Scientist: This site on interleukin-1 receptor-associated kinase 4 mixes acidic side chains with hydrophobic patches and loop backbone. How does an antibody complement all three?

The target sequence is GSSGSSGMNKPLTPSTYIRNLNVGILRKLSDFIDPQEGWKKLAVAIKKPSGDDRYNQFHIRRFEALLQTGKSPTCELLFDWGTTNCTVGDLVDLLVQIELFAPATLLLPDAVPQTVKSLPPSGPSSG

The starting antibody Fv is VH: QVQLQESGPGLVKPSQTLSLTCTVSAYSITTQGYWNWIRQHPGKGLEWIGYISPTGSTNYNPSLKSRVTISRDTSKNQFSLKLSSVTAADTAVYYCARLRRFGHAASWGQGTTLTVSS VL: DIQMTQSPSSLSASVGDRVTITCRASQNVGSLLAWYQQKPGKVPKPLIYSASYLQSGVPSRFSGSGSGTDFTLTISSLQPEDVATYFCHQLYSYPNTFGAGTKLELK

Predicted complex (target, then binder):
Amino acid sequence: GSSGSSGMNKPLTPSTYIRNLNVGILRKLSDFIDPQEGWKKLAVAIKKPSGDDRYNQFHIRRFEALLQTGKSPTCELLFDWGTTNCTVGDLVDLLVQIELFAPATLLLPDAVPQTVKSLPPSGPSSG
Amino acid sequence: QVQLQESGPGLVKPSQTLSLTCTVSAYSITTQGYWNWIRQHPGKGLEWIGYISPTGSTNYNPSLKSRVTISRDTSKNQFSLKLSSVTAADTAVYYCARLRRFGHAASWGQGTTLTVSS
Amino acid sequence: DIQMTQSPSSLSASVGDRVTITCRASQNVGSLLAWYQQKPGKVPKPLIYSASYLQSGVPSRFSGSGSGTDFTLTISSLQPEDVATYFCHQLYSYPNTFGAGTKLELK
């Protein structure tokens, strides 16, 4: 038999450029990151090489306005950030940092220890 | 493109505190990546000492934890290692390194030799 | 701590030979394993990350394979400049640990 579909179906690596992600992956990321202001946590976490924030409050307000039009702030954020040649590895680092483990694992299966996905019953501490 | 350079005294007397500094250029230490200290003993392999994260969190090798402090000065874009109560067993080449979660785009300094001798 | 066992500790090979170096982890590390090349007096140079992906600028004759506990570094056709010591490094859990190294020499 023939190999599966050619083109953009290759496994993702930490060095894959975000600008090269296909629309299917972007839609899945949006499903994980748009809810509960995940896109905002991500935008705030993105830094320039200088250490300065890449996105200020005016940028964040513009991304937020997309929700009213039914568009995905995550998709627009990733399109813009992707212009810096950032990679899947860069995104996964930030997703783990902001504790969005599901999209991190979607991109790179080894991103998160197995125990994080199967949380034990909550104890008395508020951790 | 990120460049790391170690600096320190080269020679330290037993029981004193080793102090090393890594100066990072072209990339802020508050951005992505973990800022590590790793050493290589004569005739032995490599040993991870610990790291400081972009947010300032630290993690140390349990075998060294009681003697190790890693800190940073973000205004100088530097991170530092202090290792107390050194003995001859601490003689090694010390490397600073930027490591990523998956090992991609790893960058190491040139290393600096530290000798513990009376 | 996860112990990384490399074999062989040393080997000699001729230019053009296929060289295989192995690394075994005492516990499952997924694919979170890197390979480094170190020449005498030099810093370790990253070669392979995540078990099988080449770092930028590394010649295609280098390849890595494996997952879980058993990993292999392969040089498909040995070149004189490949004489070095090779280390594996697990990034799955802290402390991140290294293999003891495999010294590769030219016959």
């Amino acid at each position: 038999g023939s190999s599966g579909s050619s083109g953009m179906n290759k496994p993702l690596t930490p060095s894959t450029y975000i600008r090269n992600l296909n629309v299917g992956i972007l839609r899945k990321l949006s499903d994980f990151i748009d809810p509960q202001e995940g896109w905002k946590k991500l935008a705030v976490a993105i830094k320039k090489p200088s250490g300065d924030d890449r996105y200020n409050q005016f940028h964040i307000r513009r991304f937020e306005a997309l929700l009213q039009t039914g568009k995905s702030p995550t998709c627009e954020l990733l399109f813009d950030w992707g212009t810096t040649n950032c990679t899947v590895g860069d995104l996964v680092d930030l997703l783990v940092q902001i504790e969005l483990f599901a999209p991190a694992t979607l991109l790179l299966p080894d991103a998160v220890p197995q125990t994080v996905k199967s949380l034990p019953p909550s104890g008395p501490s508020s951790g | 493109q990120v460049q790391l350079q170690e600096s320190g005294p080269g020679l330290v007397k037993p029981s004193q505190t080793l102090s090393l500094t890594c100066t990072v250029s072209a990339y802020s230490i508050t951005t992505q990546g973990y800022w590590n200290w790793i050493r290589q003993h004569p005739g032995k392999g490599l040993e991870w000492i610990g790291y400081i994260s972009p947010t300032g969190s630290t993690n140390y090798n349990p075998s060294l934890k009681s003697r190790v402090t890693i800190s940073r000065d973000t205004s100088k874009n530097q991170f530092s290692l202090k290792l107390s109560s050194v003995t001859a067993a601490d003689t090694a080449v010390y490397y600073c390194a930027r490591l990523r979660r998956f090992g991609h785009a790893a960058s190491w300094g040139q290393g600096t030799t530290l000798t513990v001798s009376s | 701590d996860i112990q990384m066992t490399q074999s062989p500790s040393s080997l000699s090979a001729s230019v053009g030979d296929r060289v295989t170096i192995t690394c075994r982890a005492s516990q499952n590390v997924g694919s979170l394993l890197a390979w480094y090349q170190q020449k005498p007096g030099k810093v370790p140079k990253p070669l392979i990350y995540s078990a099988s992906y080449l770092q930028s600028g590394v010649p295609s004759r280098f390849s890595g394979s494996g997952s879980g506990t058993d990993f292999t570094l392969t040089i498909s056709s040995l070149q004189p400049e490949d004489v070095a010591t090779y280390f594996c490094h697990q990034l799955y859990s802290y402390p991140n640990t290294f293999g003891a190294g495999t010294k590769l020499e030219l016959k």

Colleague: All the structures and binding effects here are computed, not measured. Numbering runs sequentially along each chain. Antibody residues are marked HC or LC, for heavy or light chain, and unmarked residues are the target's. Each candidate is compared with the baseline, the best design so far.

Scientist: What does leucine in place of HC Ser28, in CDR-H1, do?

Colleague: Predicted binding is reduced. The serine's backbone hydrogen-bonds to that of Pro49. Leucine could in principle keep that bond, but this candidate has no reliable pose, so the cause is uncertain.

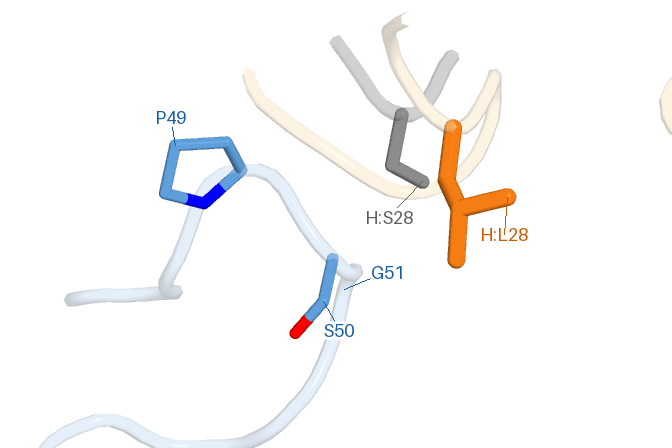
Leucine in place of HC Ser28 near Pro49, Ser50 and Gly51, with the old side chain gray, the new one orange and target residues blue. Only one of the repeated predictions is pictured each time, with dashes for its possible hydrogen bonds; the text goes by what most predictions agree on, which may be fewer bonds.

Scientist: And aspartate in place of LC Leu32, in CDR-L1?

Colleague: It is expected to hurt. The leucine rests against Asp110. The new pose is uncertain, but repulsion between neighboring carboxylates is a plausible cause.

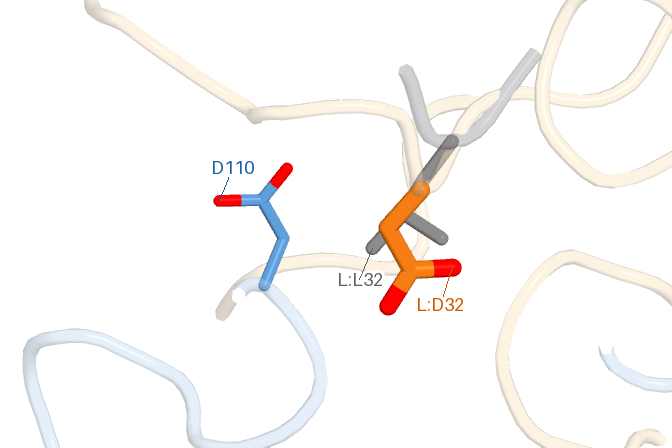
Aspartate in place of LC Leu32, near Asp110.

Scientist: What about leucine in place of LC Tyr53, in CDR-L2?

Colleague: That ranks better and enters the baseline. Both side chains lie against Thr13, so the contacts don't explain the gain, though the aromatic ring and hydroxyl appear unnecessary.

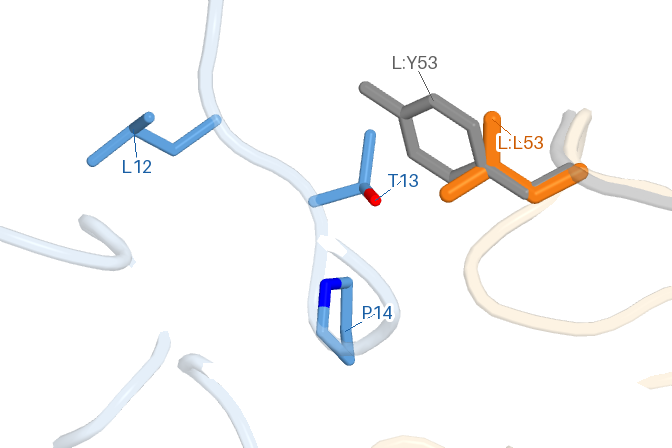
Leucine in place of LC Tyr53, near Leu12, Thr13 and Pro14.

Scientist: Suppose we combine serine in place of HC Asn59, isoleucine in place of HC His104 and serine in place of LC Tyr49?

Colleague: Predicted binding is greatly reduced. In the baseline, HC Asn59 in CDR-H2 only grazes Thr115. HC His104 in CDR-H3 and the framework's LC Tyr49 both contact Pro14, and the tyrosine hydrogen-bonds to Ser15. Removing the rings around that proline may be costly, but no dependable pose emerges, and no single mutation can be blamed.

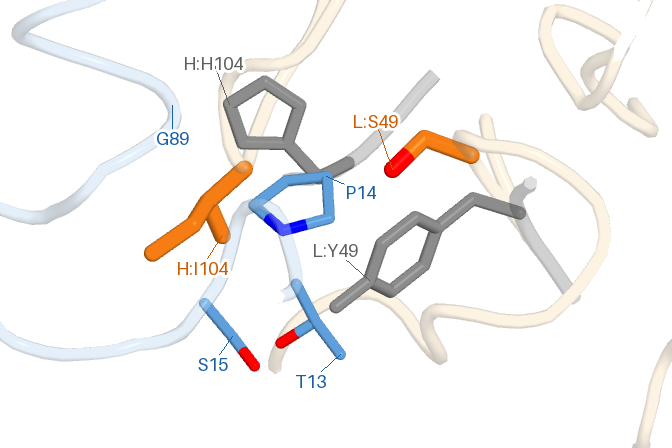
Serine in place of LC Tyr49 and isoleucine in place of HC His104, near Thr13, Pro14, Ser15 and Gly89.

Scientist: How does glutamate in place of HC Gln32, in CDR-H1, fare?

Colleague: It ranks far worse. Glutamine hydrogen-bonds to the backbone of Asp90 and sits against Asp90, Asp93 and Leu94. Glutamate's placement is unresolved, but it would bring negative charge to two aspartates, which probably repel it.

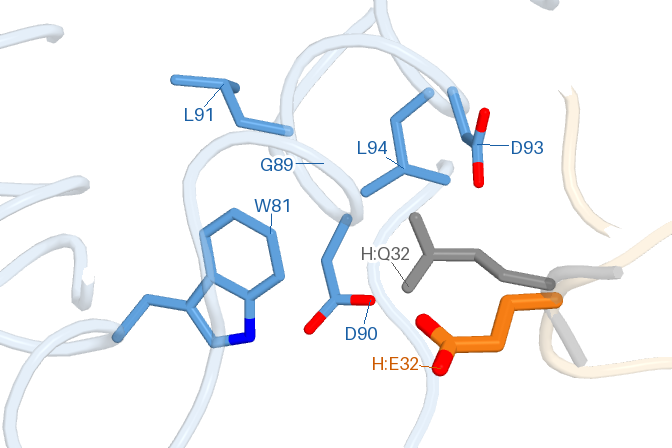
Glutamate in place of HC Gln32, near Asp90, Asp93 and Leu94.

Scientist: And methionine in place of HC Gln32?

Colleague: Predicted binding is improved, and methionine is carried forward. It gives up the hydrogen bond but touches the same residues, while HC Arg101 gains a hydrogen bond to the Ala111 backbone. A flexible, nonpolar chain may suit Leu94 and cost less to bury than an amide.

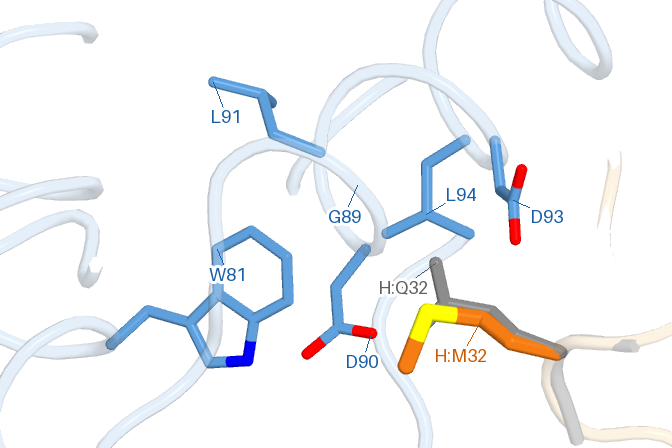
Methionine in place of HC Gln32, near Asp90, Asp93 and Leu94.

Scientist: What about glutamine in place of HC Met32, asparagine in place of HC Ala106 and tyrosine in place of LC Leu53, together?

Colleague: The set is predicted to be very harmful. Glutamine regains its Asp90 hydrogen bond but loses touch with Asp93, tyrosine still meets Thr13, and HC position 106 has no stable contact either way. LC Ser31 gains a hydrogen bond to Asp110, while HC Thr55 leaves Gln97. Undoing two favorable mutations probably contributes, but the asparagine's share is unknown.

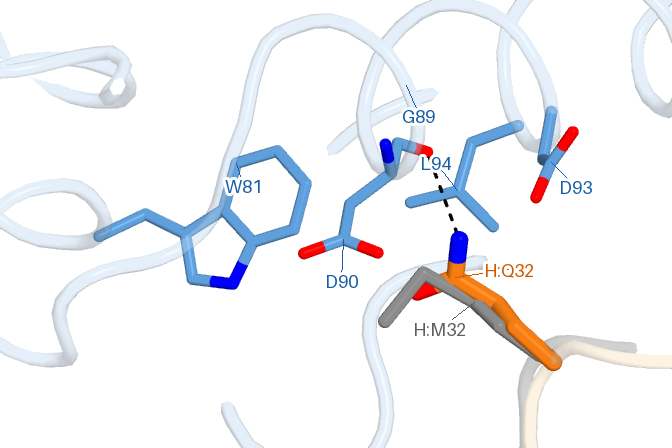
Glutamine in place of HC Met32, near Asp90, Asp93 and Leu94.

Scientist: And glutamine in place of HC Met32, with lysine in place of LC Ser31 and glycine in place of LC Leu91?

Colleague: This candidate ranks far worse. Glutamine again trades the Asp93 contact for the Asp90 bond. Lysine, in CDR-L1, keeps serine's backbone hydrogen bond to Asp110. Glycine, in CDR-L3, brushes Ser125, whereas leucine has no lasting target contact. The antibody shifts, separating HC Thr55 from Gln97 and HC Arg101 from Val96 and Ala111. The leucine may support the loops, but these effects can't be separated.

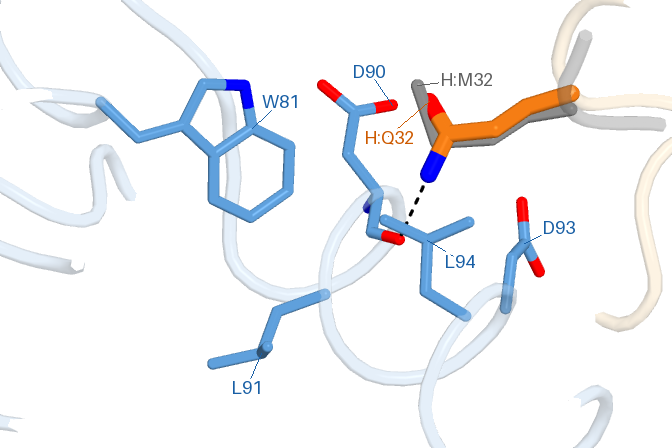
Glutamine in place of HC Met32, near Trp81, Asp90, Asp93 and Leu94.

Scientist: What comes of threonine in place of HC Pro54, in CDR-H2?

Colleague: It is expected to help, and joins the baseline. Either residue only skims Gln97, but HC Thr31 gains hydrogen bonds to the backbones of Lys48 and Gly51. Removing proline's constraint may let the neighboring CDR-H1 settle against that target loop.

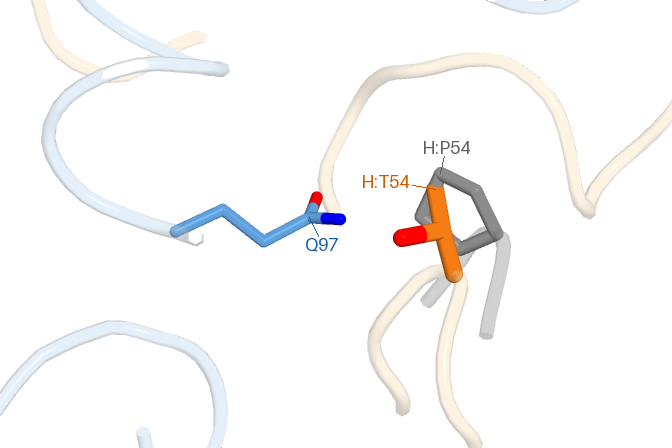
Threonine in place of HC Pro54, near Gln97.

Scientist: What about alanine in place of HC Phe102, in CDR-H3?

Colleague: Predicted binding is essentially unchanged, so the baseline stands. Phenylalanine touches Pro14, Val92, Leu108, Asp110 and Ala111, while alanine reaches only Pro14. The pose moves: HC Arg101 leaves Val96 but nestles against Asp93 and bonds to it through its own backbone, and HC His104 meets Gly89. These gains may offset the missing ring.

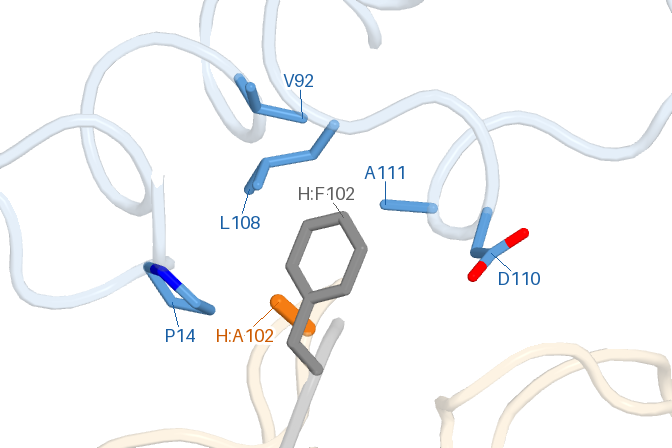
Alanine in place of HC Phe102, near Pro14, Val92, Leu108, Asp110 and Ala111.

Scientist: How does leucine in place of HC Ser28 do on this baseline?

Colleague: It ranks far worse. Leucine keeps serine's contact with Ser50 but loses the backbone bond to Pro49. HC Tyr27 also leaves Pro49, and HC Thr31 loses its bonds to Lys48 and Gly51. LC Tyr92 gains bonds to the Gln114 and Thr115 backbones, apparently without compensating. Bulk here probably disturbs the fit between loops, consistent with the earlier leucine result.

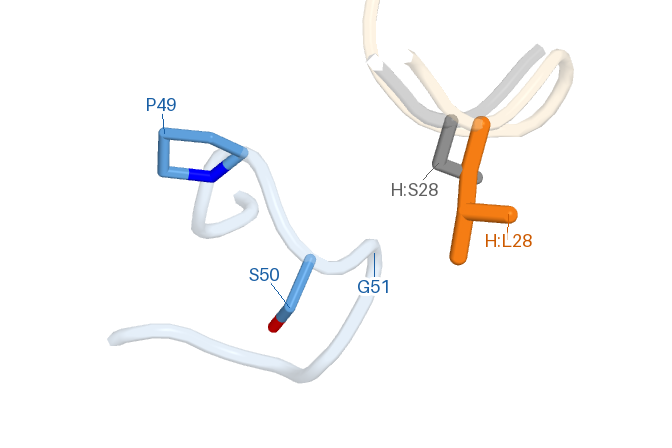
Leucine in place of HC Ser28, near Pro49, Ser50 and Gly51.

Scientist: And methionine in place of HC Arg101, in CDR-H3?

Colleague: Predicted binding is sharply reduced. Arginine forms a salt bridge with Asp93 and leans on Val96. Methionine contacts Val96 and Ala111 but cannot pair with the aspartate, suggesting that the charge matters.

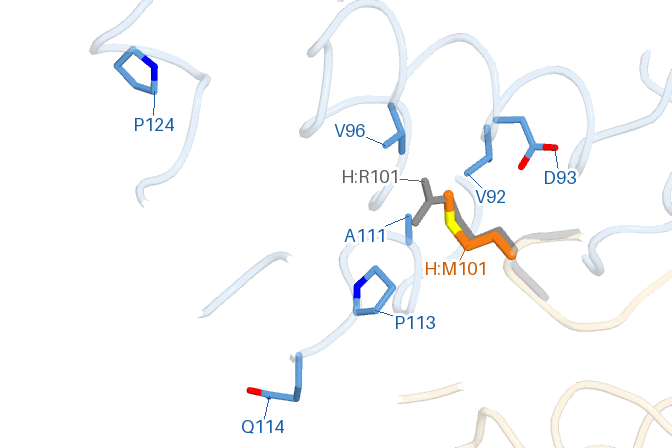
Methionine in place of HC Arg101, near Asp93, Val96 and Ala111.

Scientist: What does lysine in place of HC Ala105, in the same loop, do?

Colleague: It is predicted to be harmless, but no better, and isn't kept. Alanine has no persistent contact, and lysine only grazes Thr87. LC Ser31 gains a hydrogen bond to Asp110 without evident benefit.

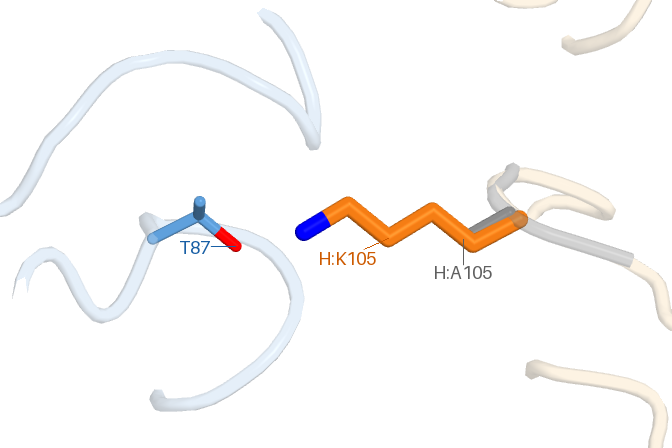
Lysine in place of HC Ala105, near Thr87.

Scientist: And lysine in place of LC Ser31 by itself?

Colleague: It ranks about the same, so the baseline stays. Both residues make only slight contact with Asp110 here, and no salt bridge appears despite the opposite charges.

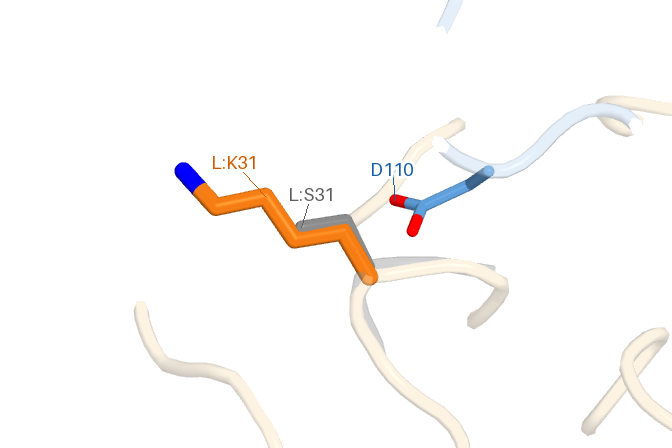
Lysine in place of LC Ser31, near Asp110.

Scientist: What if we combine alanine in place of HC Phe102, lysine in place of HC Ala105 and lysine in place of LC Ser31?

Colleague: Predicted binding is improved and all three are kept, although each alone is neutral. HC Ala102 retains only the Pro14 contact, HC Lys105 has no steady partner, and LC Lys31 hydrogen-bonds to Asp110 through its own backbone. HC Arg101 gains a backbone bond to Asp93 and contact with Pro113, and HC His104 reaches Gly89. HC Met32 loses Asp93, and HC Arg101 loses Val96. Perhaps the smaller residue lets CDR-H3 resettle while added positive charge suits the acidic surface, but no one mutation earns the credit.

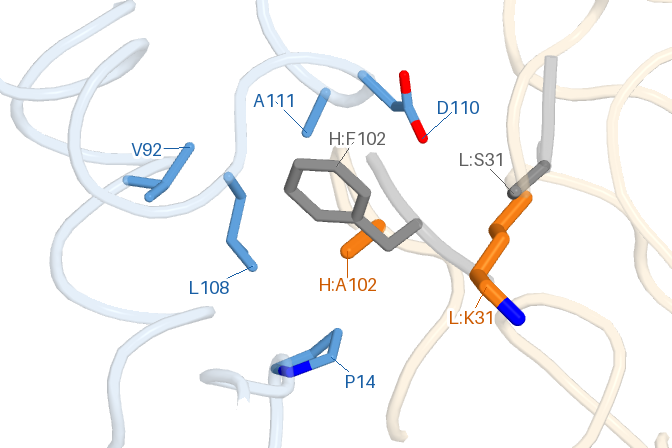
Alanine in place of HC Phe102 and lysine in place of LC Ser31, near Pro14, Val92, Leu108, Asp110 and Ala111.

Scientist: Which design is best overall?

Colleague: That last candidate, which ranks far better than the start and has a confidently predicted interface. It carries HC Met32, Thr54, Ala102 and Lys105, plus LC Lys31 and Leu53.

Its sequence is VH: QVQLQESGPGLVKPSQTLSLTCTVSAYSITTMGYWNWIRQHPGKGLEWIGYISTTGSTNYNPSLKSRVTISRDTSKNQFSLKLSSVTAADTAVYYCARLRRAGHKASWGQGTTLTVSS VL: DIQMTQSPSSLSASVGDRVTITCRASQNVGKLLAWYQQKPGKVPKPLIYSASLLQSGVPSRFSGSGSGTDFTLTISSLQPEDVATYFCHQLYSYPNTFGAGTKLELK

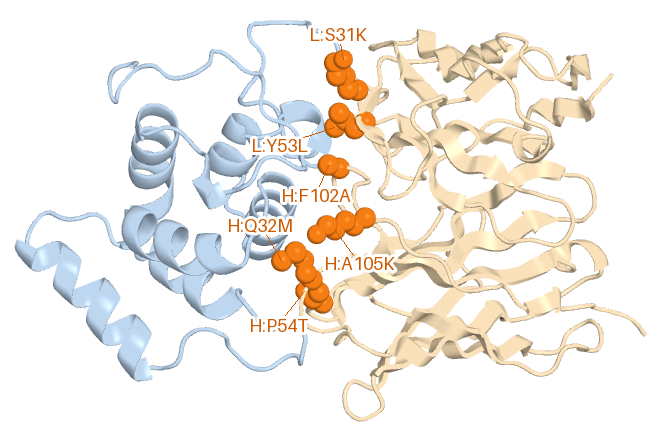
The final complex, with the target pale blue, the antibody pale orange and side chains that differ from the start as orange spheres.

Scientist: So what does this target want from a binder?

Colleague: The predictions favor positive charge facing Asp90 and Asp93, from HC Arg100 and HC Arg101, with nonpolar HC Met32 against Leu94. They favor a small residue at HC position 28, with HC Tyr27 and HC Thr31 helping hold the loop from Lys47 to Gly51, and HC Thr54, which hydrogen-bonds to Gln97 in the final model.

HC His104 and LC Tyr49 cover Pro14, though neither is tested alone. Leucines suit LC position 53 beside Thr13 and LC position 32 beside Asp110. The ring at HC position 102 is dispensable, and alanine there is favored only alongside the added lysines.

The predictions argue against acidic residues facing the target's aspartates, leucine's bulk at HC position 28, and giving up the charge of HC Arg101.